Student: The target is bacterial NADH-quinone oxidoreductase subunit C, or possibly one domain of it, and the binder is a nanobody.

Target sequence: MDLDSIVNRVKGSFPGSLLQASVSRGEIMLHLRSEDILPVCRFLHNDSQLAFDYLVDLFGVDFHPRDPRFQVVYHLRSLKTKERLWLKVSLPAQAPRVASLTPVWKAADWLEREAFDMFGITFEGHPDLRRILLPPDWQGYPLRKDYPLRG

Starting nanobody: QVQLQESGGGSVQAGGSLKLSCAASGRTSSINTMGWFRQAPGQDREFVATIDSDGFPIYADSVKGRFTISRDNAKNTGYLQMNSLKPEDTAVYYCAASDRDLVVTADNFDYWGQGTQVTVSS

Predicted complex (target, then binder):
Amino acid sequence: MDLDSIVNRVKGSFPGSLLQASVSRGEIMLHLRSEDILPVCRFLHNDSQLAFDYLVDLFGVDFHPRDPRFQVVYHLRSLKTKERLWLKVSLPAQAPRVASLTPVWKAADWLEREAFDMFGITFEGHPDLRRILLPPDWQGYPLRKDYPLRG
Amino acid sequence: QVQLQESGGGSVQAGGSLKLSCAASGRTSSINTMGWFRQAPGQDREFVATIDSDGFPIYADSVKGRFTISRDNAKNTGYLQMNSLKPEDTAVYYCAASDRDLVVTADNFDYWGQGTQVTVSS
């Protein structure tokens, strides 16, 4: 499956969900509606020709003071096809939330907890969304651009 | 069976703008994707942008936010609006067309224009 076929399958299967796409160094980034991330990821994982069975990375980004403020970025790979694919969704500053991908990849469990811990992005349907790097009673989200530095 | 003719190239100072056009003639009903590639001296041909039959665009990261691809299906013409031009954008720009939808890979384009020079001076 080449890059042209990947983009065509996503656009064809999820009309209106693909907001933008871009290409860098032979890899493609798909900007999706945040509401559609879970069904698109299920499709990418389960389709026998795409077979994106490896979640390489998942992380938050803070674009403060831009609106929408937050993004979640996903790096996928297919072990079958050797293709790589990047996805991103944009989230608002107020109550940033997006569906958990734990139903699709087990690796999403820890990666989503890290993004929650650092940015305060919540992952709806995550089985145990709690801090993983910081203590449970820590105040605030230290990778947010408006997080105060101590001292 | 499809001929592509670029126009609108030229010289401009950094920060300036140009608009390229690509007029298609012949069996234009077979065109589903129109695109732009560029080639600087001594470099491989580089993807710039494509637009599918629905008007959905894909851009290279290097031009995203500065360039806008569009098409007028009634005129069988594609356009590339290039803003905030940089010296690195200097290249021969090629229009391309494919009977496949949503193409980004050069090898999947069936028809090519002759190219138009864009020169951006600092």

Where do they meet?

Tutor: Along the target's first helix, including D4, V7, N8 and K11, and the strand from Q20 to S24. The nanobody's CDR3 faces the helix, its framework meets the strand, and CDR2 spans both. Numbering is sequential along each chain, without an antibody scheme. All structures and binding changes here are computed, and none is measured experimentally.

Student: The first trial is V to R at position 104, in CDR3. What happens?

Tutor: Computed binding goes down sharply. The binder's V104 makes a backbone hydrogen bond to target D4, but with arginine no reliable pose emerges. Its charge may sit badly near the target's hydrophobic L3 and V23.

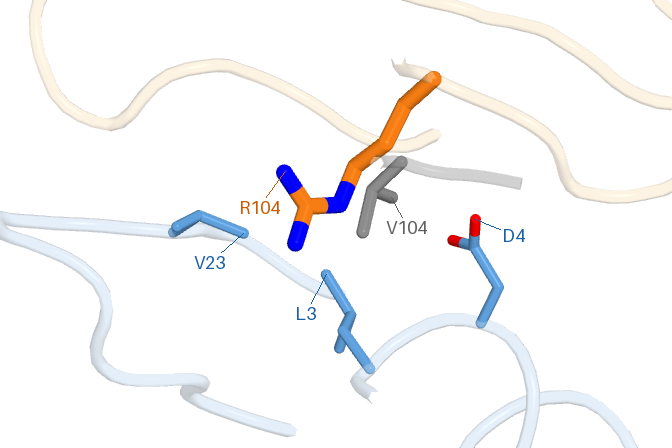
V to R at position 104 beside L3, D4 and V23, with the old side chain gray, the new one orange and target residues blue. Dashes in these pictures mark polar contacts in a single prediction; the text follows the consensus of the predictions, so the two can differ.

Student: What about I to F at position 58 with T to H at position 105?

Tutor: That pair scores far below the start. In CDR2, I58 rests against target A21, while T105 in CDR3 hydrogen-bonds to target D4. The variant's placement is uncertain; either ring could be too bulky.

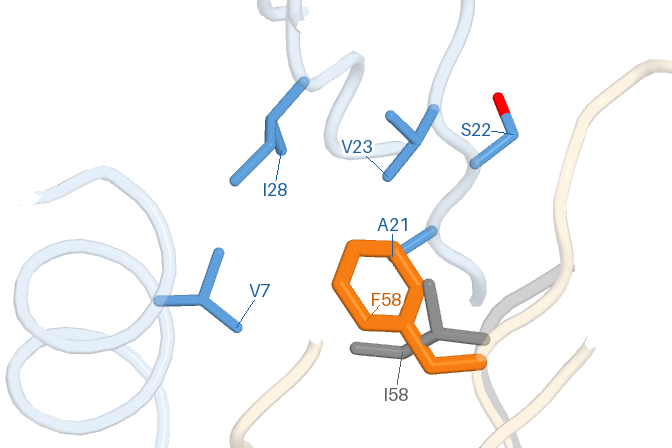
I to F at position 58, near target V7, A21, S22, V23 and I28.

Student: And L to N at position 102 with V to Y at position 104?

Tutor: Computed binding goes up, making this the working design. Like the leucine, N102 touches target V7 and N8 and hydrogen-bonds to N8, though it leaves K11. Y104 keeps the backbone bond and adds packing against target L3, D4, V23 and I28. The ring plausibly fills a hydrophobic patch between helix and strand, but neither substitution is tested alone.

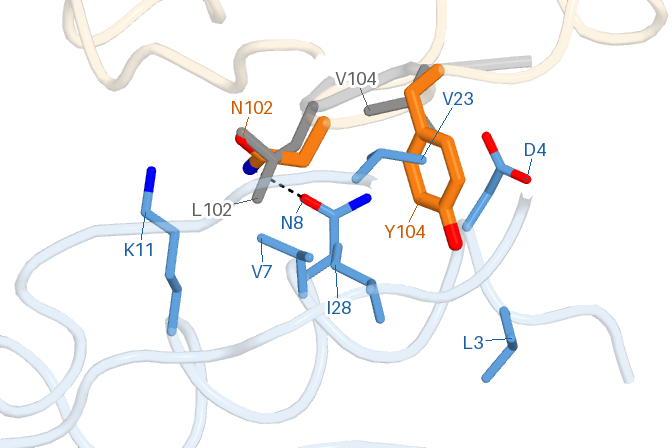
L to N at position 102 and V to Y at position 104, with target L3, D4, V7, N8, K11, V23 and I28.

Student: How does P to T at position 57, in CDR2, fare?

Tutor: It is predicted to strengthen binding and is carried forward. Both residues only graze target A21, so the effect seems indirect. The binder's I58 and D61 now contact target S22, and its R100 hydrogen-bonds to S5. Removing the rigid proline may let the loop settle.

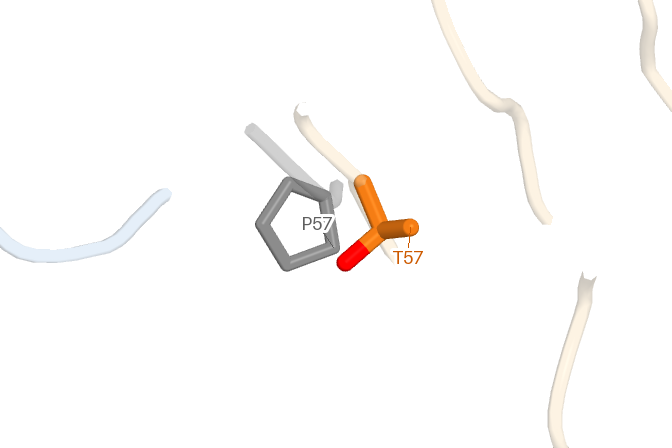
P to T at position 57, with no target residue near enough to draw.

Student: Next comes N to L at position 102 with Y to I at position 104.

Tutor: This is expected to be a weaker binder than the working design. L102 has a backbone bond to target N8 but lacks the asparagine's packing on V7. I104 reaches V7, yet gives up the tyrosine's packing against D4, V23 and I28. Hydrophobicity alone seems insufficient here.

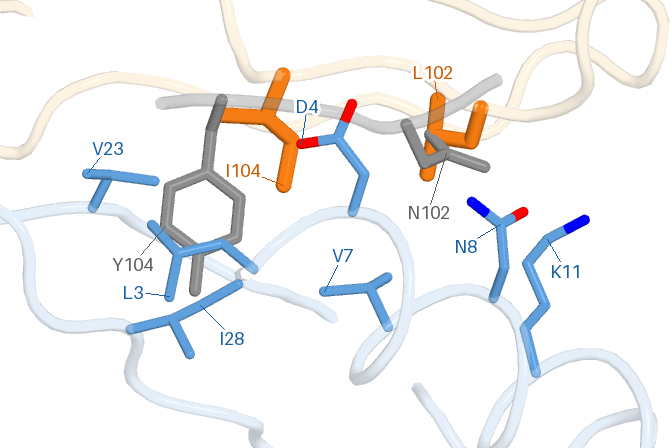
N to L at position 102 and Y to I at position 104, among target L3, D4, V7, N8, V23 and I28.

Student: What of Y to W at position 104 with N to R at position 108?

Tutor: Computed binding goes down. W104 covers the tyrosine's patch plus target L3. In CDR3, R108 trades the asparagine's hydrogen bond to target D4 for a salt bridge with D2. That lost bond may matter, but the contacts don't clearly explain the drop.

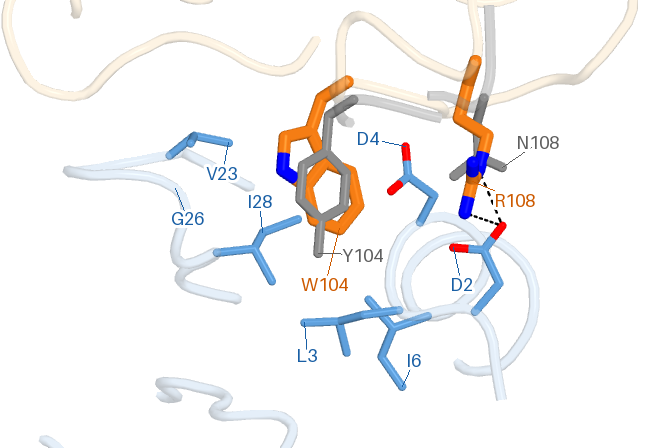
Y to W at position 104 and N to R at position 108, with target D2, L3, D4, V23 and I28.

Student: And D to P at position 52 with N to E at position 102?

Tutor: They are predicted to weaken binding greatly, leaving no dependable pose. Proline cannot reproduce the salt bridge from CDR2's D52 to target K11, and glutamate replaces the neutral amide that bonds to N8. Either could be responsible.

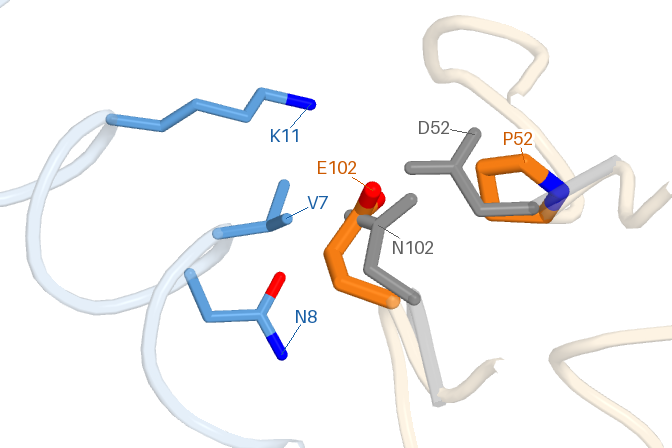
D to P at position 52 and N to E at position 102, overlaid on the working design's pose near target V7, N8 and K11.

Student: How about F to S at position 56 with T to I at position 105?

Tutor: The variant scores far below the working design and cannot be placed with confidence. F56, in CDR2, lies against target V7, L18, Q20 and A21, a surface serine is too small to cover. Isoleucine also lacks the hydroxyl that T105 offers target D4.

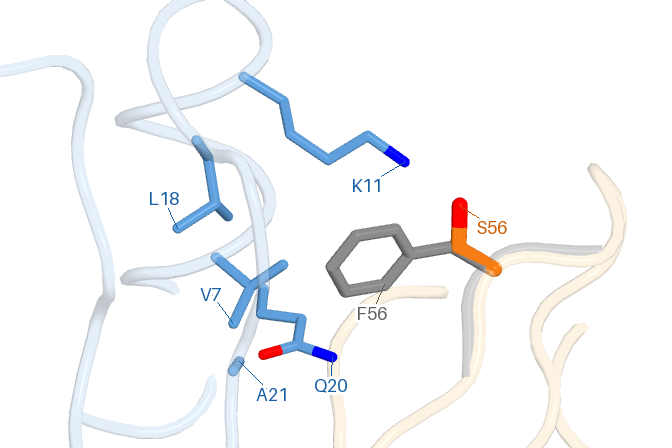
F to S at position 56, overlaid on the working design's pose beside target V7, K11, L18, Q20 and A21.

Student: What follows from I to R at position 58 with Y to F at position 59?

Tutor: Computed binding goes down steeply, and the pose is unresolved. I58 nestles against target A21 and S22, while Y59 pairs backbone to backbone with V23. Phenylalanine could keep that bond, so the long, charged arginine is the likelier cause, though that is an inference.

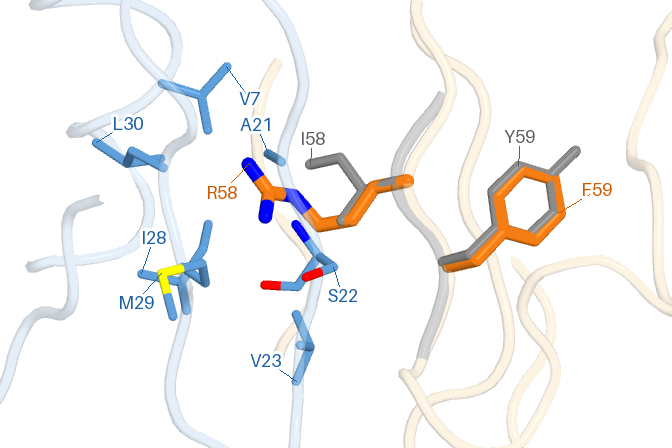
I to R at position 58 and Y to F at position 59, overlaid on the working design's pose along target A21, S22, V23 and I28.

Student: And Y to K at position 59 with Y to V at position 104?

Tutor: Together they are predicted to weaken binding. K59 preserves the backbone pairing with target V23. V104 still touches V23 but loses the packing on D4 and I28, which again suggests that the ring's reach is useful.

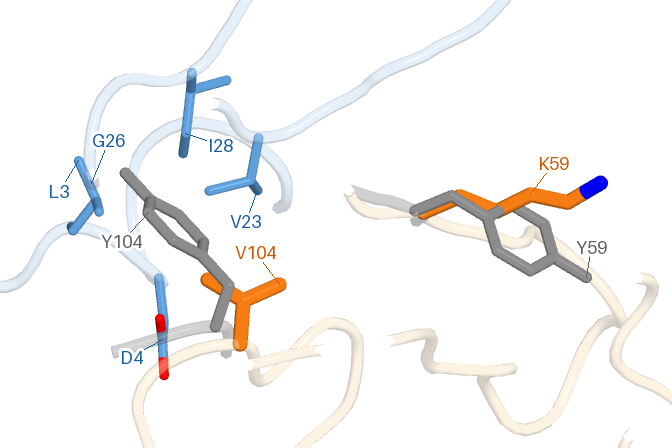
Y to K at position 59 and Y to V at position 104, near target L3, D4, V23 and I28.

Student: What about F to L at position 56 with D to E at position 101?

Tutor: This is expected to be a much weaker binder, with no trustworthy pose. Leucine may cover the target's V7, L18 and A21 less well than F56 does. In CDR3, D101 bonds to target N8 through its backbone, so glutamate's role is unclear.

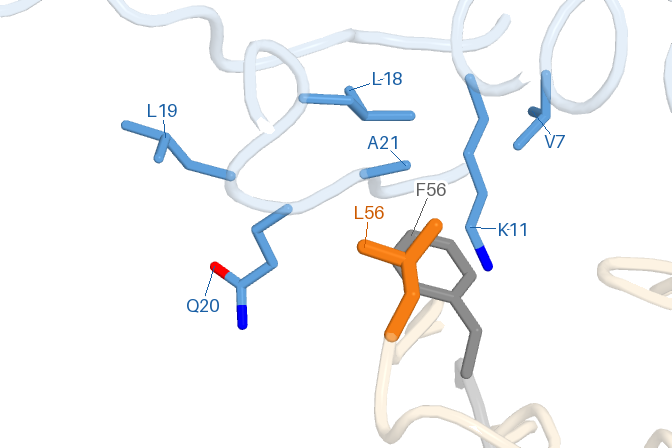
F to L at position 56, with target V7, K11, L18, Q20 and A21.

Student: And D to E at position 54 with N to T at position 108?

Tutor: Computed binding goes down by a wide margin. In the working design, CDR2's D54 forms a salt bridge with target K11, and N108 hydrogen-bonds to D4. Both replacements merely brush those partners. Charge and polarity are conserved, so side-chain geometry probably matters.

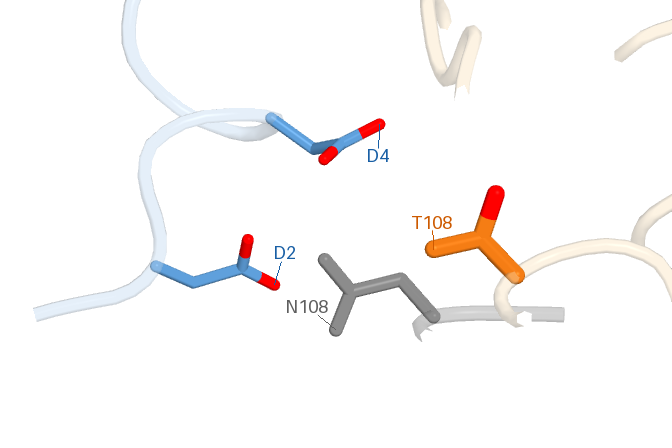
N to T at position 108, beside target D2 and D4.

Student: How do R to K at position 100 and N to G at position 108 compare?

Tutor: They score well below the working design, another large drop. R100, in CDR3, makes a salt bridge with target D2 and a hydrogen bond to S5; lysine holds neither, perhaps for want of arginine's forked tip. G108 has no side chain to bond with D4.

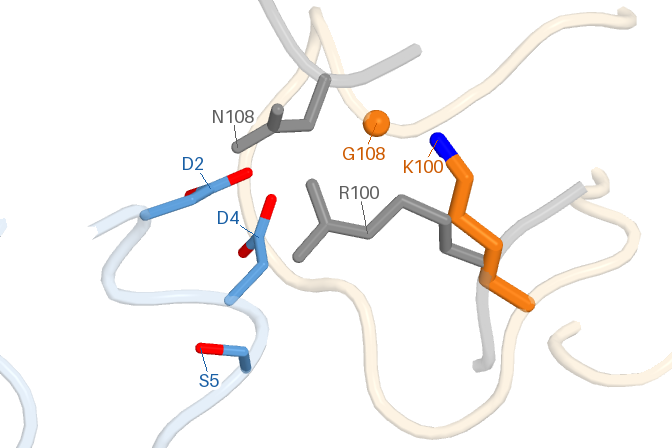
R to K at position 100 and N to G at position 108, with target D2, D4 and S5.

Student: What about N to S at position 102 with Y to T at position 104?

Tutor: That is predicted to weaken binding severely. S102 only skims the helix, losing the bond to target N8. T104 adds a hydrogen bond to D4 but no longer reaches I28, and the binder's R100 lets go of D2 and S5. The shorter side chains may leave CDR3 poorly seated.

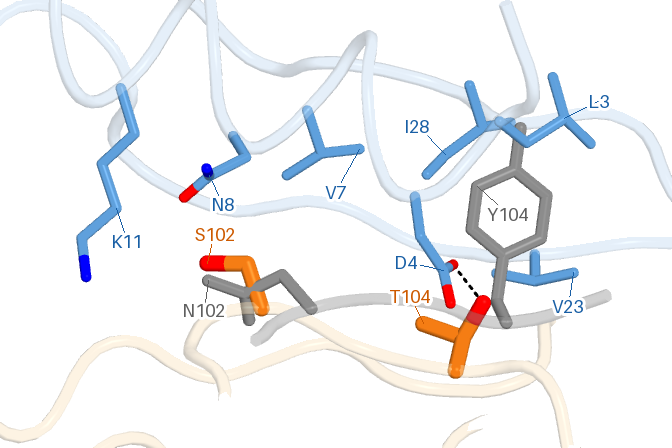
N to S at position 102 and Y to T at position 104, among target D4, V7, N8, K11, V23 and I28.

Student: And S to R at position 53 with D to G at position 101?

Tutor: Computed binding goes up, and both are kept. Neither residue at CDR2 position 53 contacts the target steadily, and G101 retains the backbone bond to target N8. The contacts don't explain the gain; loop flexibility or a more positive charge might contribute.

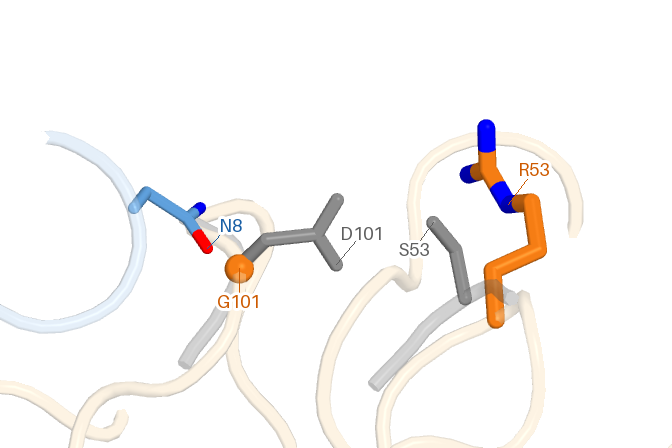
S to R at position 53 and D to G at position 101, with target N8.

Student: Which design is best overall?

Tutor: That last one, carrying R53, T57, G101, N102 and Y104. It scores far above the start, with a confidently predicted interface.

Final sequence: QVQLQESGGGSVQAGGSLKLSCAASGRTSSINTMGWFRQAPGQDREFVATIDRDGFTIYADSVKGRFTISRDNAKNTGYLQMNSLKPEDTAVYYCAASDRGNVYTADNFDYWGQGTQVTVSS

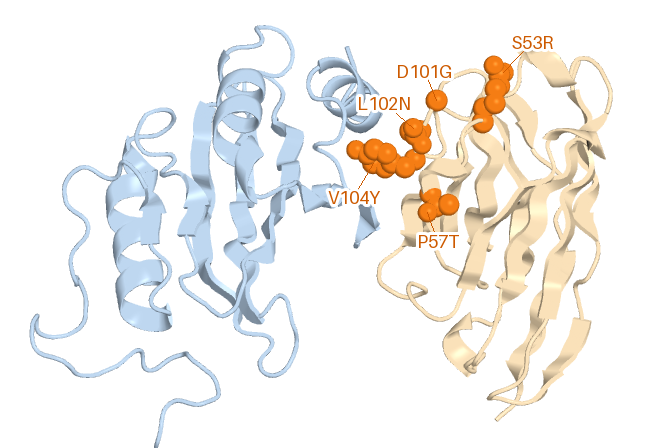
The final complex, with the target pale blue, the binder pale orange and side chains that differ from the start as orange spheres.

Student: So what does this target want from a binder?

Tutor: The predictions favor aromatic side chains on its two hydrophobic patches: the binder's Y104 against target V23 and I28, and F56 against V7, L18 and A21. Along the strand, they favor a compact hydrophobic I58 and backbone pairing from positions 59 and 61 to target V23, with threonine over proline at 57.

Around the helix, they favor closely fitted polar partners: R100 for target D2 and S5, N102 for N8, T105 and N108 for D4, and D52 for K11.

They disfavor arginine at 104 and, less certainly, smaller side chains at 56 or 104, bulkier ones at 58, and even conservative swaps among the polar partners. Most substitutions come in pairs, so individual preferences remain tentative.